Our target is the bacterial polyhydroxyalkanoic acid system protein: MRVSLPHSLGKEEVRRRMHKHGHEIGSYFPPGMASVETSWPHEDRMDLFIVAAGQQIEGGIDIAEDSVTIDLDLPAILGFLRGTLEKAVRKHGGRLLEKS

Our starting nanobody, numbered sequentially along its chain, is: QVQLVETGGGLVQPGGSLRLSCTASGFTFSDFLFYWVRQAPGKGLEWLSGLNQDGSIKTYADSVKGRFTISRDNAKNTLYLQMNSLQPDDTAVYFCAALYINIGDEPLIPGFIEYWGQGTQVTVSS

All structures and binding outcomes here are computed predictions, not measurements.

We begin with D105→E and E106→N in the binder's CDR3. This mutant is predicted to bind about as strongly as the starting design. D105 forms a salt bridge with target K91, which the longer glutamate fails to keep, while position 106 has no lasting contact either way. That suggests the bridge contributes little. The starting sequence remains our working design.

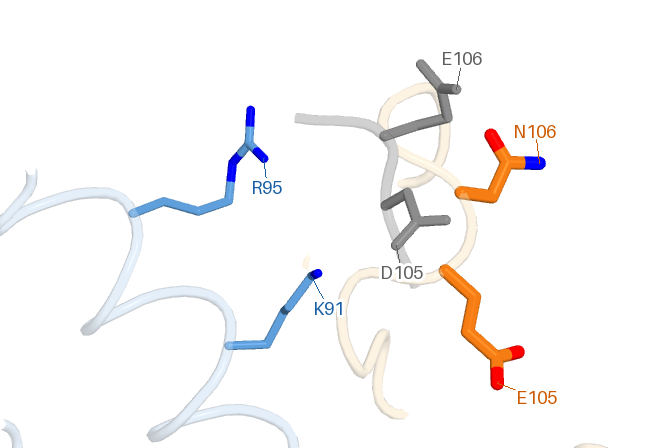
D105→E and E106→N near target K91 and R95, with old side chains gray, new ones orange and target residues blue. In every panel, a dashed line is a polar contact in that particular model; some don't hold up in repeat predictions, and the text doesn't count them.

Next come N102→A and I113→K, also in CDR3. Against the working design, this mutant loses on predicted affinity. Position 102 trades its backbone hydrogen bond to target H92 for a faint contact with A88. The lysine loses a light touch on target P30, and binder L99 leaves target L81. Since alanine has the same backbone atoms, the missing bond may reflect a change in loop shape.

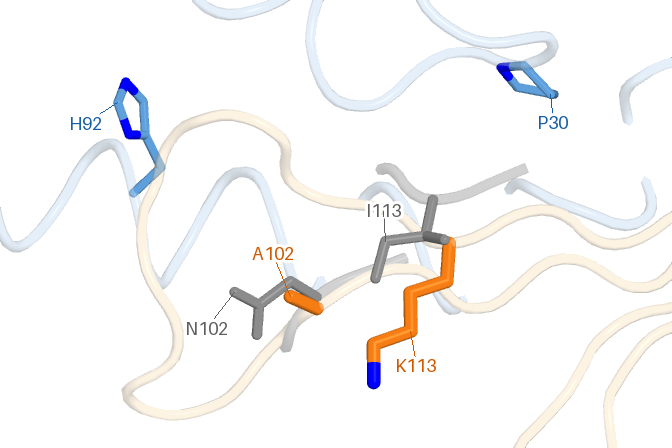
N102→A and I113→K with target P30 and H92.

Here is the prediction for G50→E in CDR2 with I101→L in CDR3: binding is sharply down. Originally, G50 grazes target F80 and I101 rests against target T84. The mutant cannot be placed reliably, so we have no new contacts to read. A charged side chain may fit poorly beside that aromatic ring, though the leucine could contribute too.

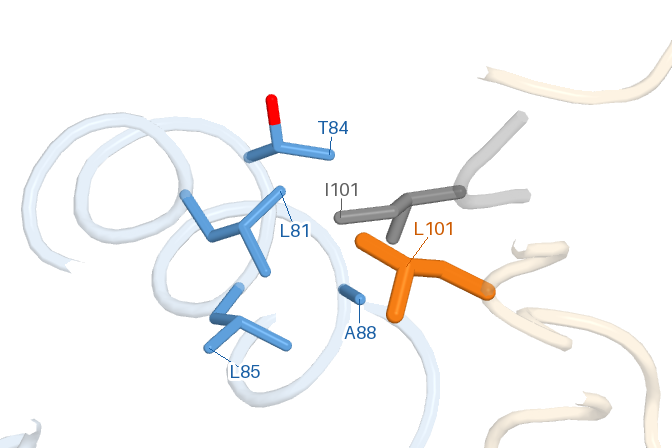
I101→L with target L81, T84, L85 and A88.

Now take G111→D with I113→K in CDR3. It seems from the modelling that this mutant binds less strongly than the working design. The backbone hydrogen bond between G111 and target Y28 disappears, as does position 113's brush with target P30. Binder L108 and P110 reach target R95 and H92, apparently without compensating. Glycine may allow a backbone shape that suits Y28.

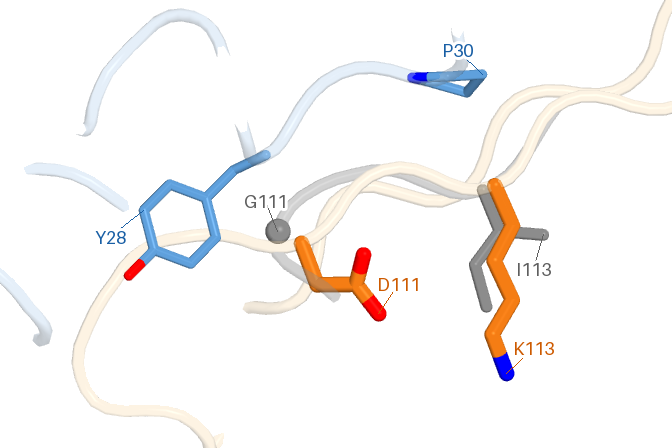
G111→D and I113→K with target Y28 and P30.

G50→M and L51→F change neighbours in CDR2. Against the working design, the mutant loses heavily on predicted affinity. Both original residues lie at the edge of target F80, and with their replacements no trustworthy arrangement emerges. Methionine is uncharged, so crowding could be the problem it shares with glutamate at position 50.

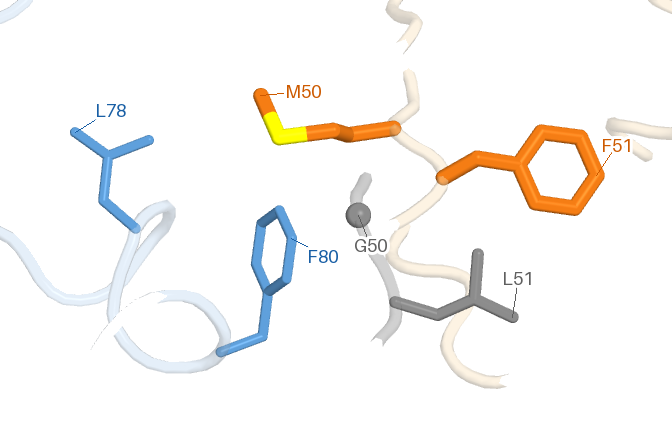
G50→M and L51→F with target L78 and F80.

For Y35→R in CDR1 with N102→E in CDR3, the computed call is that binding is far down. Tyrosine lies against target F80, whereas arginine only skims F80 and A53. Position 102 again loses its bond to target H92, and framework W47 loses its bond to target A53. Binder I103 gains target K91, but burying a charge near a hydrophobic patch may cost more.

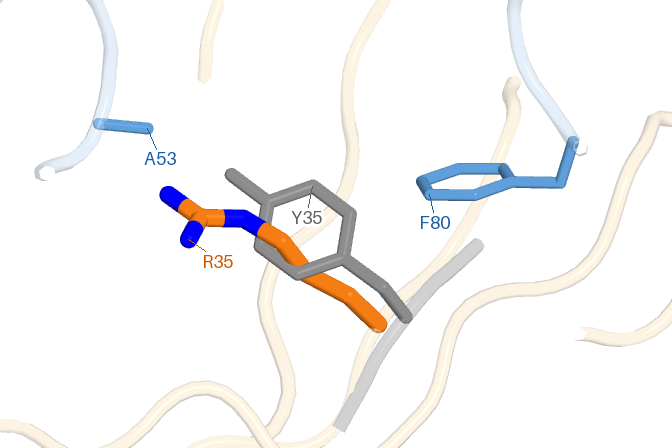
Y35→R with target A53 and F80.

Consider I57→T in CDR2 with F112→W in CDR3. This mutant is expected to bind less strongly than the working design. Threonine preserves the contact with target F80. Tryptophan stays against target F29 but loses M33 and the backbone hydrogen bond to Y28. The visible losses are at binder position 112, although we cannot separate the two substitutions.

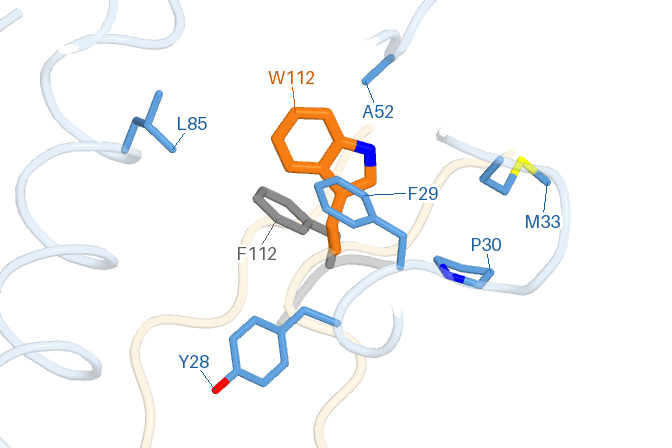
F112→W with target Y28, F29, P30, M33, A52 and L85.

Now we pair Y35→G in CDR1 with I103→V in CDR3. Against the working design, this mutant wins on predicted affinity. Valine keeps isoleucine's contacts with target K87 and A88. Glycine gives up target F80, as does binder I57, but L99 gains target A53 and F80, and I101 gains target L81. Removing the tyrosine may let CDR3 settle closer to this hydrophobic surface. We carry both substitutions forward.

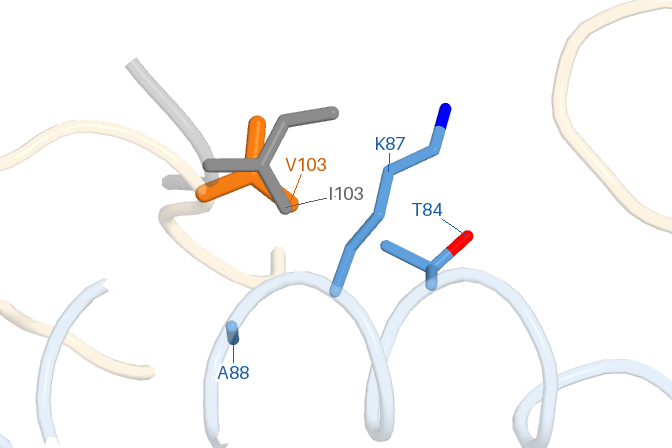
I103→V with target T84, K87 and A88.

Here is the prediction for I101→L and P110→D in CDR3: binding is sharply down. I101 lies along target L81, T84 and L85, while leucine reaches only T84 and A88. Position 110 goes from skimming target Y28 and P30 to resting against Y28 and H92. Binder I57 regains target F80, but W47 and L99 both lose contacts. The new interactions seem a poor exchange for the lost hydrophobic packing.

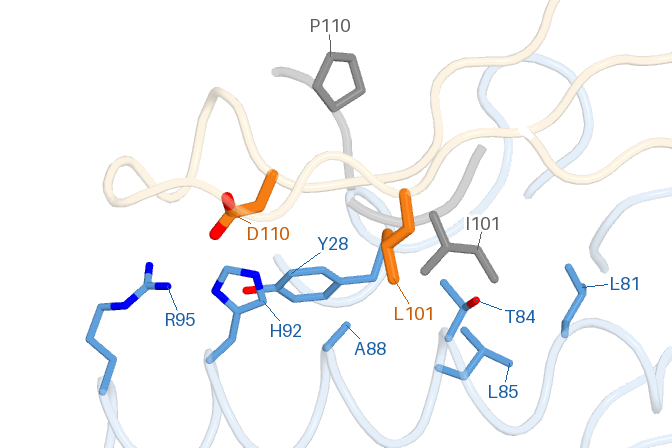
I101→L and P110→D with target Y28, L81, T84, L85, A88, H92 and R95.

Next are G50→R in CDR2 and E114→D in CDR3. The modelling suggests this mutant binds far less strongly than the working design. E114 normally touches target M33 and hydrogen-bonds to the backbone of A53, which the shorter aspartate might not reach. Arginine again adds bulk beside target F80. Without a dependable structure, both explanations remain guesses.

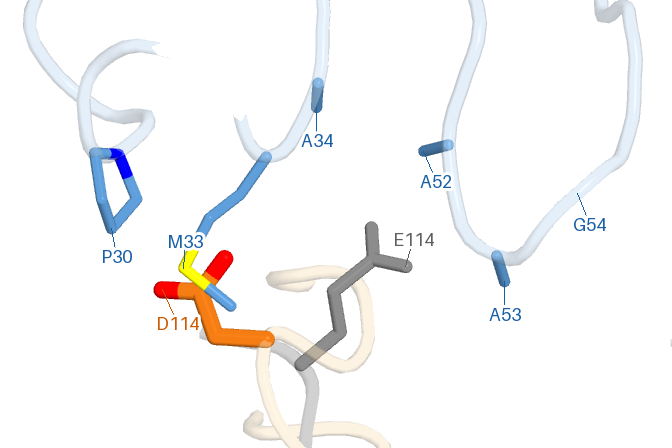
E114→D laid onto the earlier design's pose, with target P30, M33, A34, A52, A53 and G54.

L99→W and G111→F put aromatic rings into CDR3. Against the working design, this mutant loses on computed affinity. Tryptophan keeps target F80 but surrenders A53 and L81. Phenylalanine meets target Y28, A88 and H92, yet lacks glycine's backbone bond to Y28. Binder F112 also leaves target A52, and E114 loses its bond to target A53. Extra bulk apparently cannot replace the original fit.

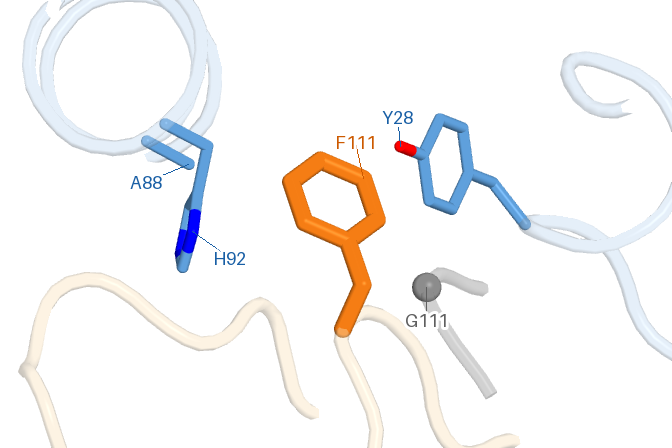
G111→F with target Y28, A88 and H92.

For G104→S and F112→W in CDR3, the computed call is that binding is up. Their own contacts do not explain it. Serine, like glycine, only brushes target K91 and H92, and tryptophan retains target F29, A52 and the backbone bond to Y28. Elsewhere, binder I57 regains target F80 and I113 gains target M33. Tryptophan lost the Y28 bond when we saw it with I57→T, so its effect may depend on context. Both substitutions join the working design.

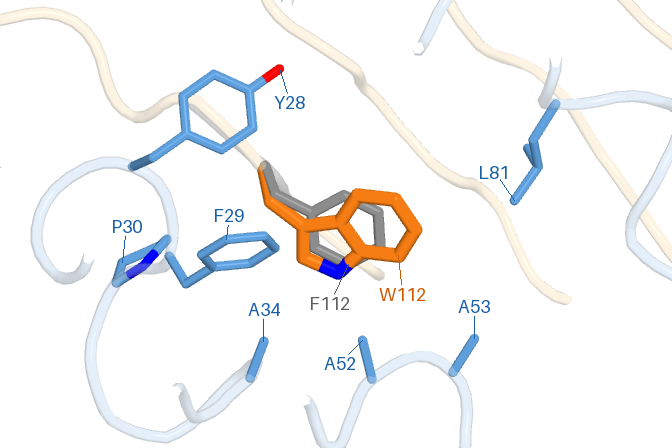
F112→W with target Y28, F29, P30, A34, A52, A53 and L81.

Now I101→L accompanies the reversal W112→F in CDR3. It seems from the prediction that this mutant binds less strongly than the working design. Leucine keeps target L81, T84 and L85 this time. Phenylalanine keeps target F29 and A52, but the backbone bond to Y28 goes. That loss is a plausible cause, and either substitution might be behind it.

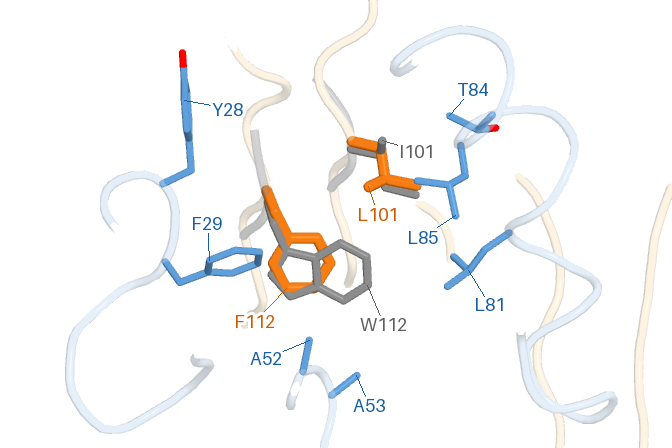
W112→F and I101→L with target Y28, F29, A52, A53, L81, T84 and L85.

Staying in CDR3, we have G111→L and E114→Y. Against the working design, this mutant loses heavily on predicted affinity. Leucine forfeits glycine's hydrogen bonding to target Y28. Tyrosine keeps target M33 and adds P30, but drops the bond to A53. Binder W112 and W116 gain contacts, while L99 leaves target A53 and F80 and I101 leaves target L81, suggesting a disturbance across the loop.

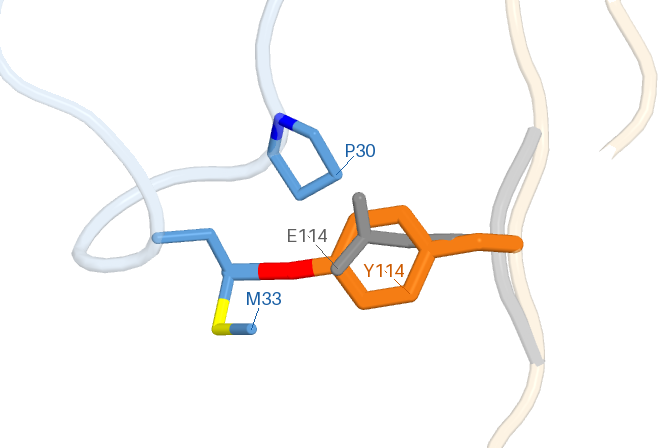
E114→Y with target P30 and M33, the old binder laid onto the new pose.

Here is the prediction for G50→E in CDR2 with L99→R in CDR3: binding is far down. G50 borders target F80, and L99 nestles among target A53, F80 and L81. The mutant has no credible placement, but we can infer that charges are unwelcome on this nonpolar patch, where they would shed water without finding partners.

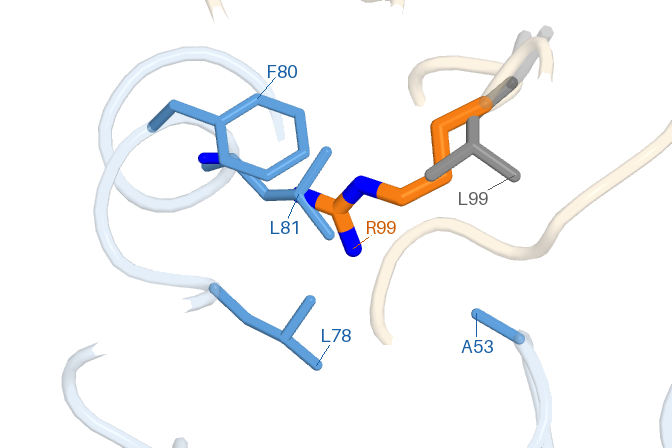
L99→R laid onto the earlier design's pose, with target A53, L78, F80 and L81.

We turn to N52→Y and Q53→S in CDR2. This mutant is expected to bind far less strongly than the working design. Where asparagine only grazes target F80, tyrosine hydrogen-bonds to its backbone. However, serine loses glutamine's hydrogen bond to target T84, probably because it is too short, and binder L99 comes away from target F80.

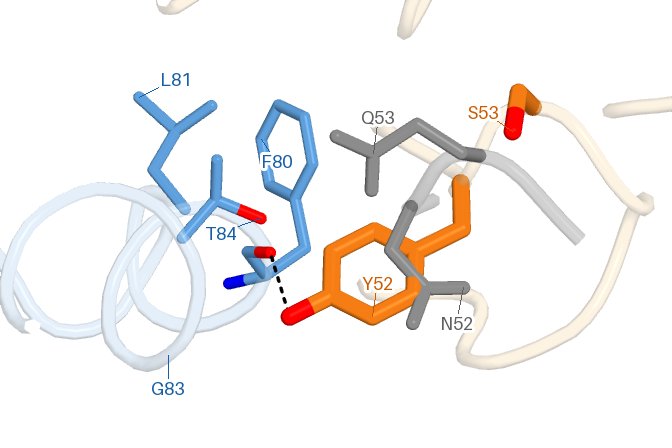
N52→Y and Q53→S with target F80, L81, G83 and T84.

I101→Q and I113→R make two CDR3 positions polar. Against the working design, the mutant loses on modelled affinity by a wide margin. Glutamine keeps target T84 but leaves L81 and L85, and arginine leaves target M33. The whole binder shifts, with W47 exchanging target Q55, I77 and its bond to A53 for M33. The isoleucines may help hold the binder in position through hydrophobic contact.

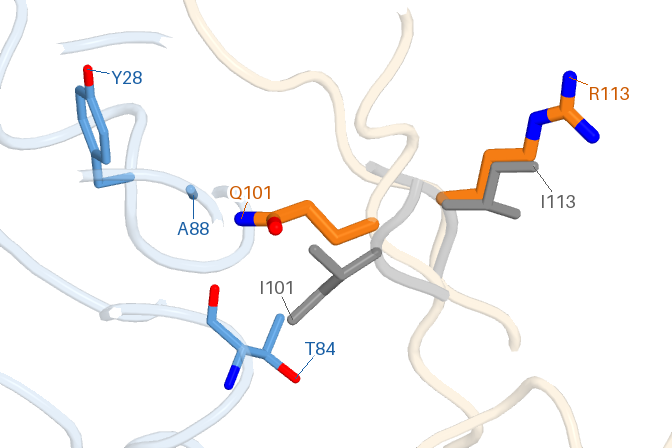
I101→Q and I113→R with target Y28, T84 and A88, the old binder laid onto the new pose.

For G35→R in CDR1 with W112→Y in CDR3, the computed call is that binding is sharply down. Arginine adds only glancing contact with target A53 and F80, both of which binder L99 loses, and I101 leaves target L81. Tyrosine keeps target F29 and adds P30, but loses A52 and the bond to Y28. Refilling position 35 may undo the closer seating of CDR3.

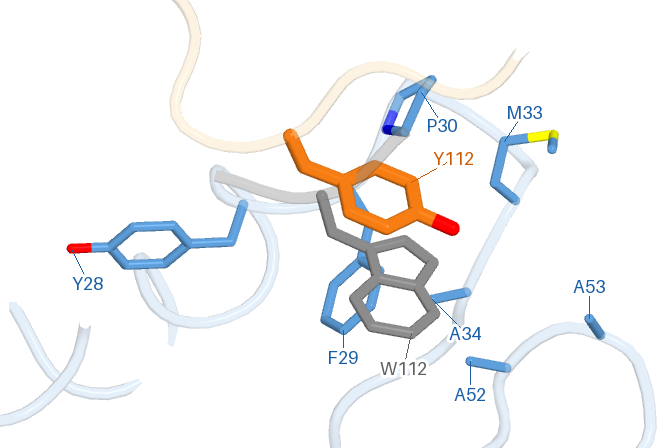
W112→Y with target Y28, F29, P30, M33, A34, A52 and A53.

Now take N52→Y in CDR2 with Y115→T in CDR3. This mutant is predicted to bind far less strongly than the working design. Y52 skims target F80, as asparagine does, and only brushes T84 and K87. Threonine loses the tyrosine's contact with target M33. Binder W112 gains target Y28, P30 and P31, but W47 leaves target Q55, I77 and L78, which may be the greater cost.

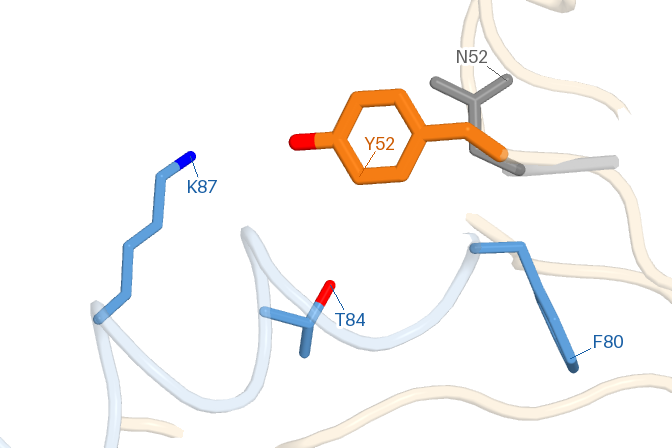
N52→Y with target F80, T84 and K87.

Our best design therefore carries Y35→G, I103→V, G104→S and F112→W. It is predicted to bind more strongly than the start, with a confidently modelled interface.

Its sequence is: QVQLVETGGGLVQPGGSLRLSCTASGFTFSDFLFGWVRQAPGKGLEWLSGLNQDGSIKTYADSVKGRFTISRDNAKNTLYLQMNSLQPDDTAVYFCAALYINVSDEPLIPGWIEYWGQGTQVTVSS

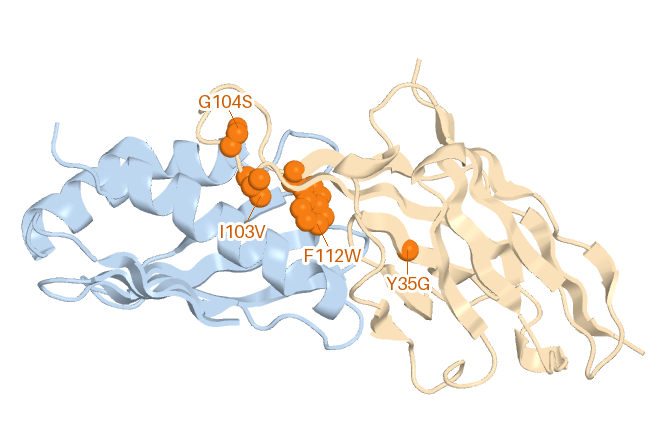
The final complex, with the target pale blue, the binder pale orange and side chains that differ from the start as orange spheres.

So what does this target want? Every mutant changes two positions, so our lessons about single residues are inferences. The predictions favor close hydrophobic cover around target F80 and L81, supplied by binder L33, W47, I57, L99 and I101, with V103 farther along the helix. They favor keeping the surrounding hydrogen bonds, from binder W47 and E114 to target A53, from binder Q53 to target T84, and from binder T59 to target I77.

They also favor binder G111 and W112 pairing their backbones with target Y28, while the tryptophan ring meets target F29 and A52. Binder I113 and Y115 provide nonpolar surface for target M33. The salt bridge to target K91 looks dispensable.

Finally, the predictions favor leaving room, with glycine at binder positions 35, 50 and 111. They argue against charges beside target F80, polar replacements for binder I101 and I113, and bulky rings at binder positions 52 and 99.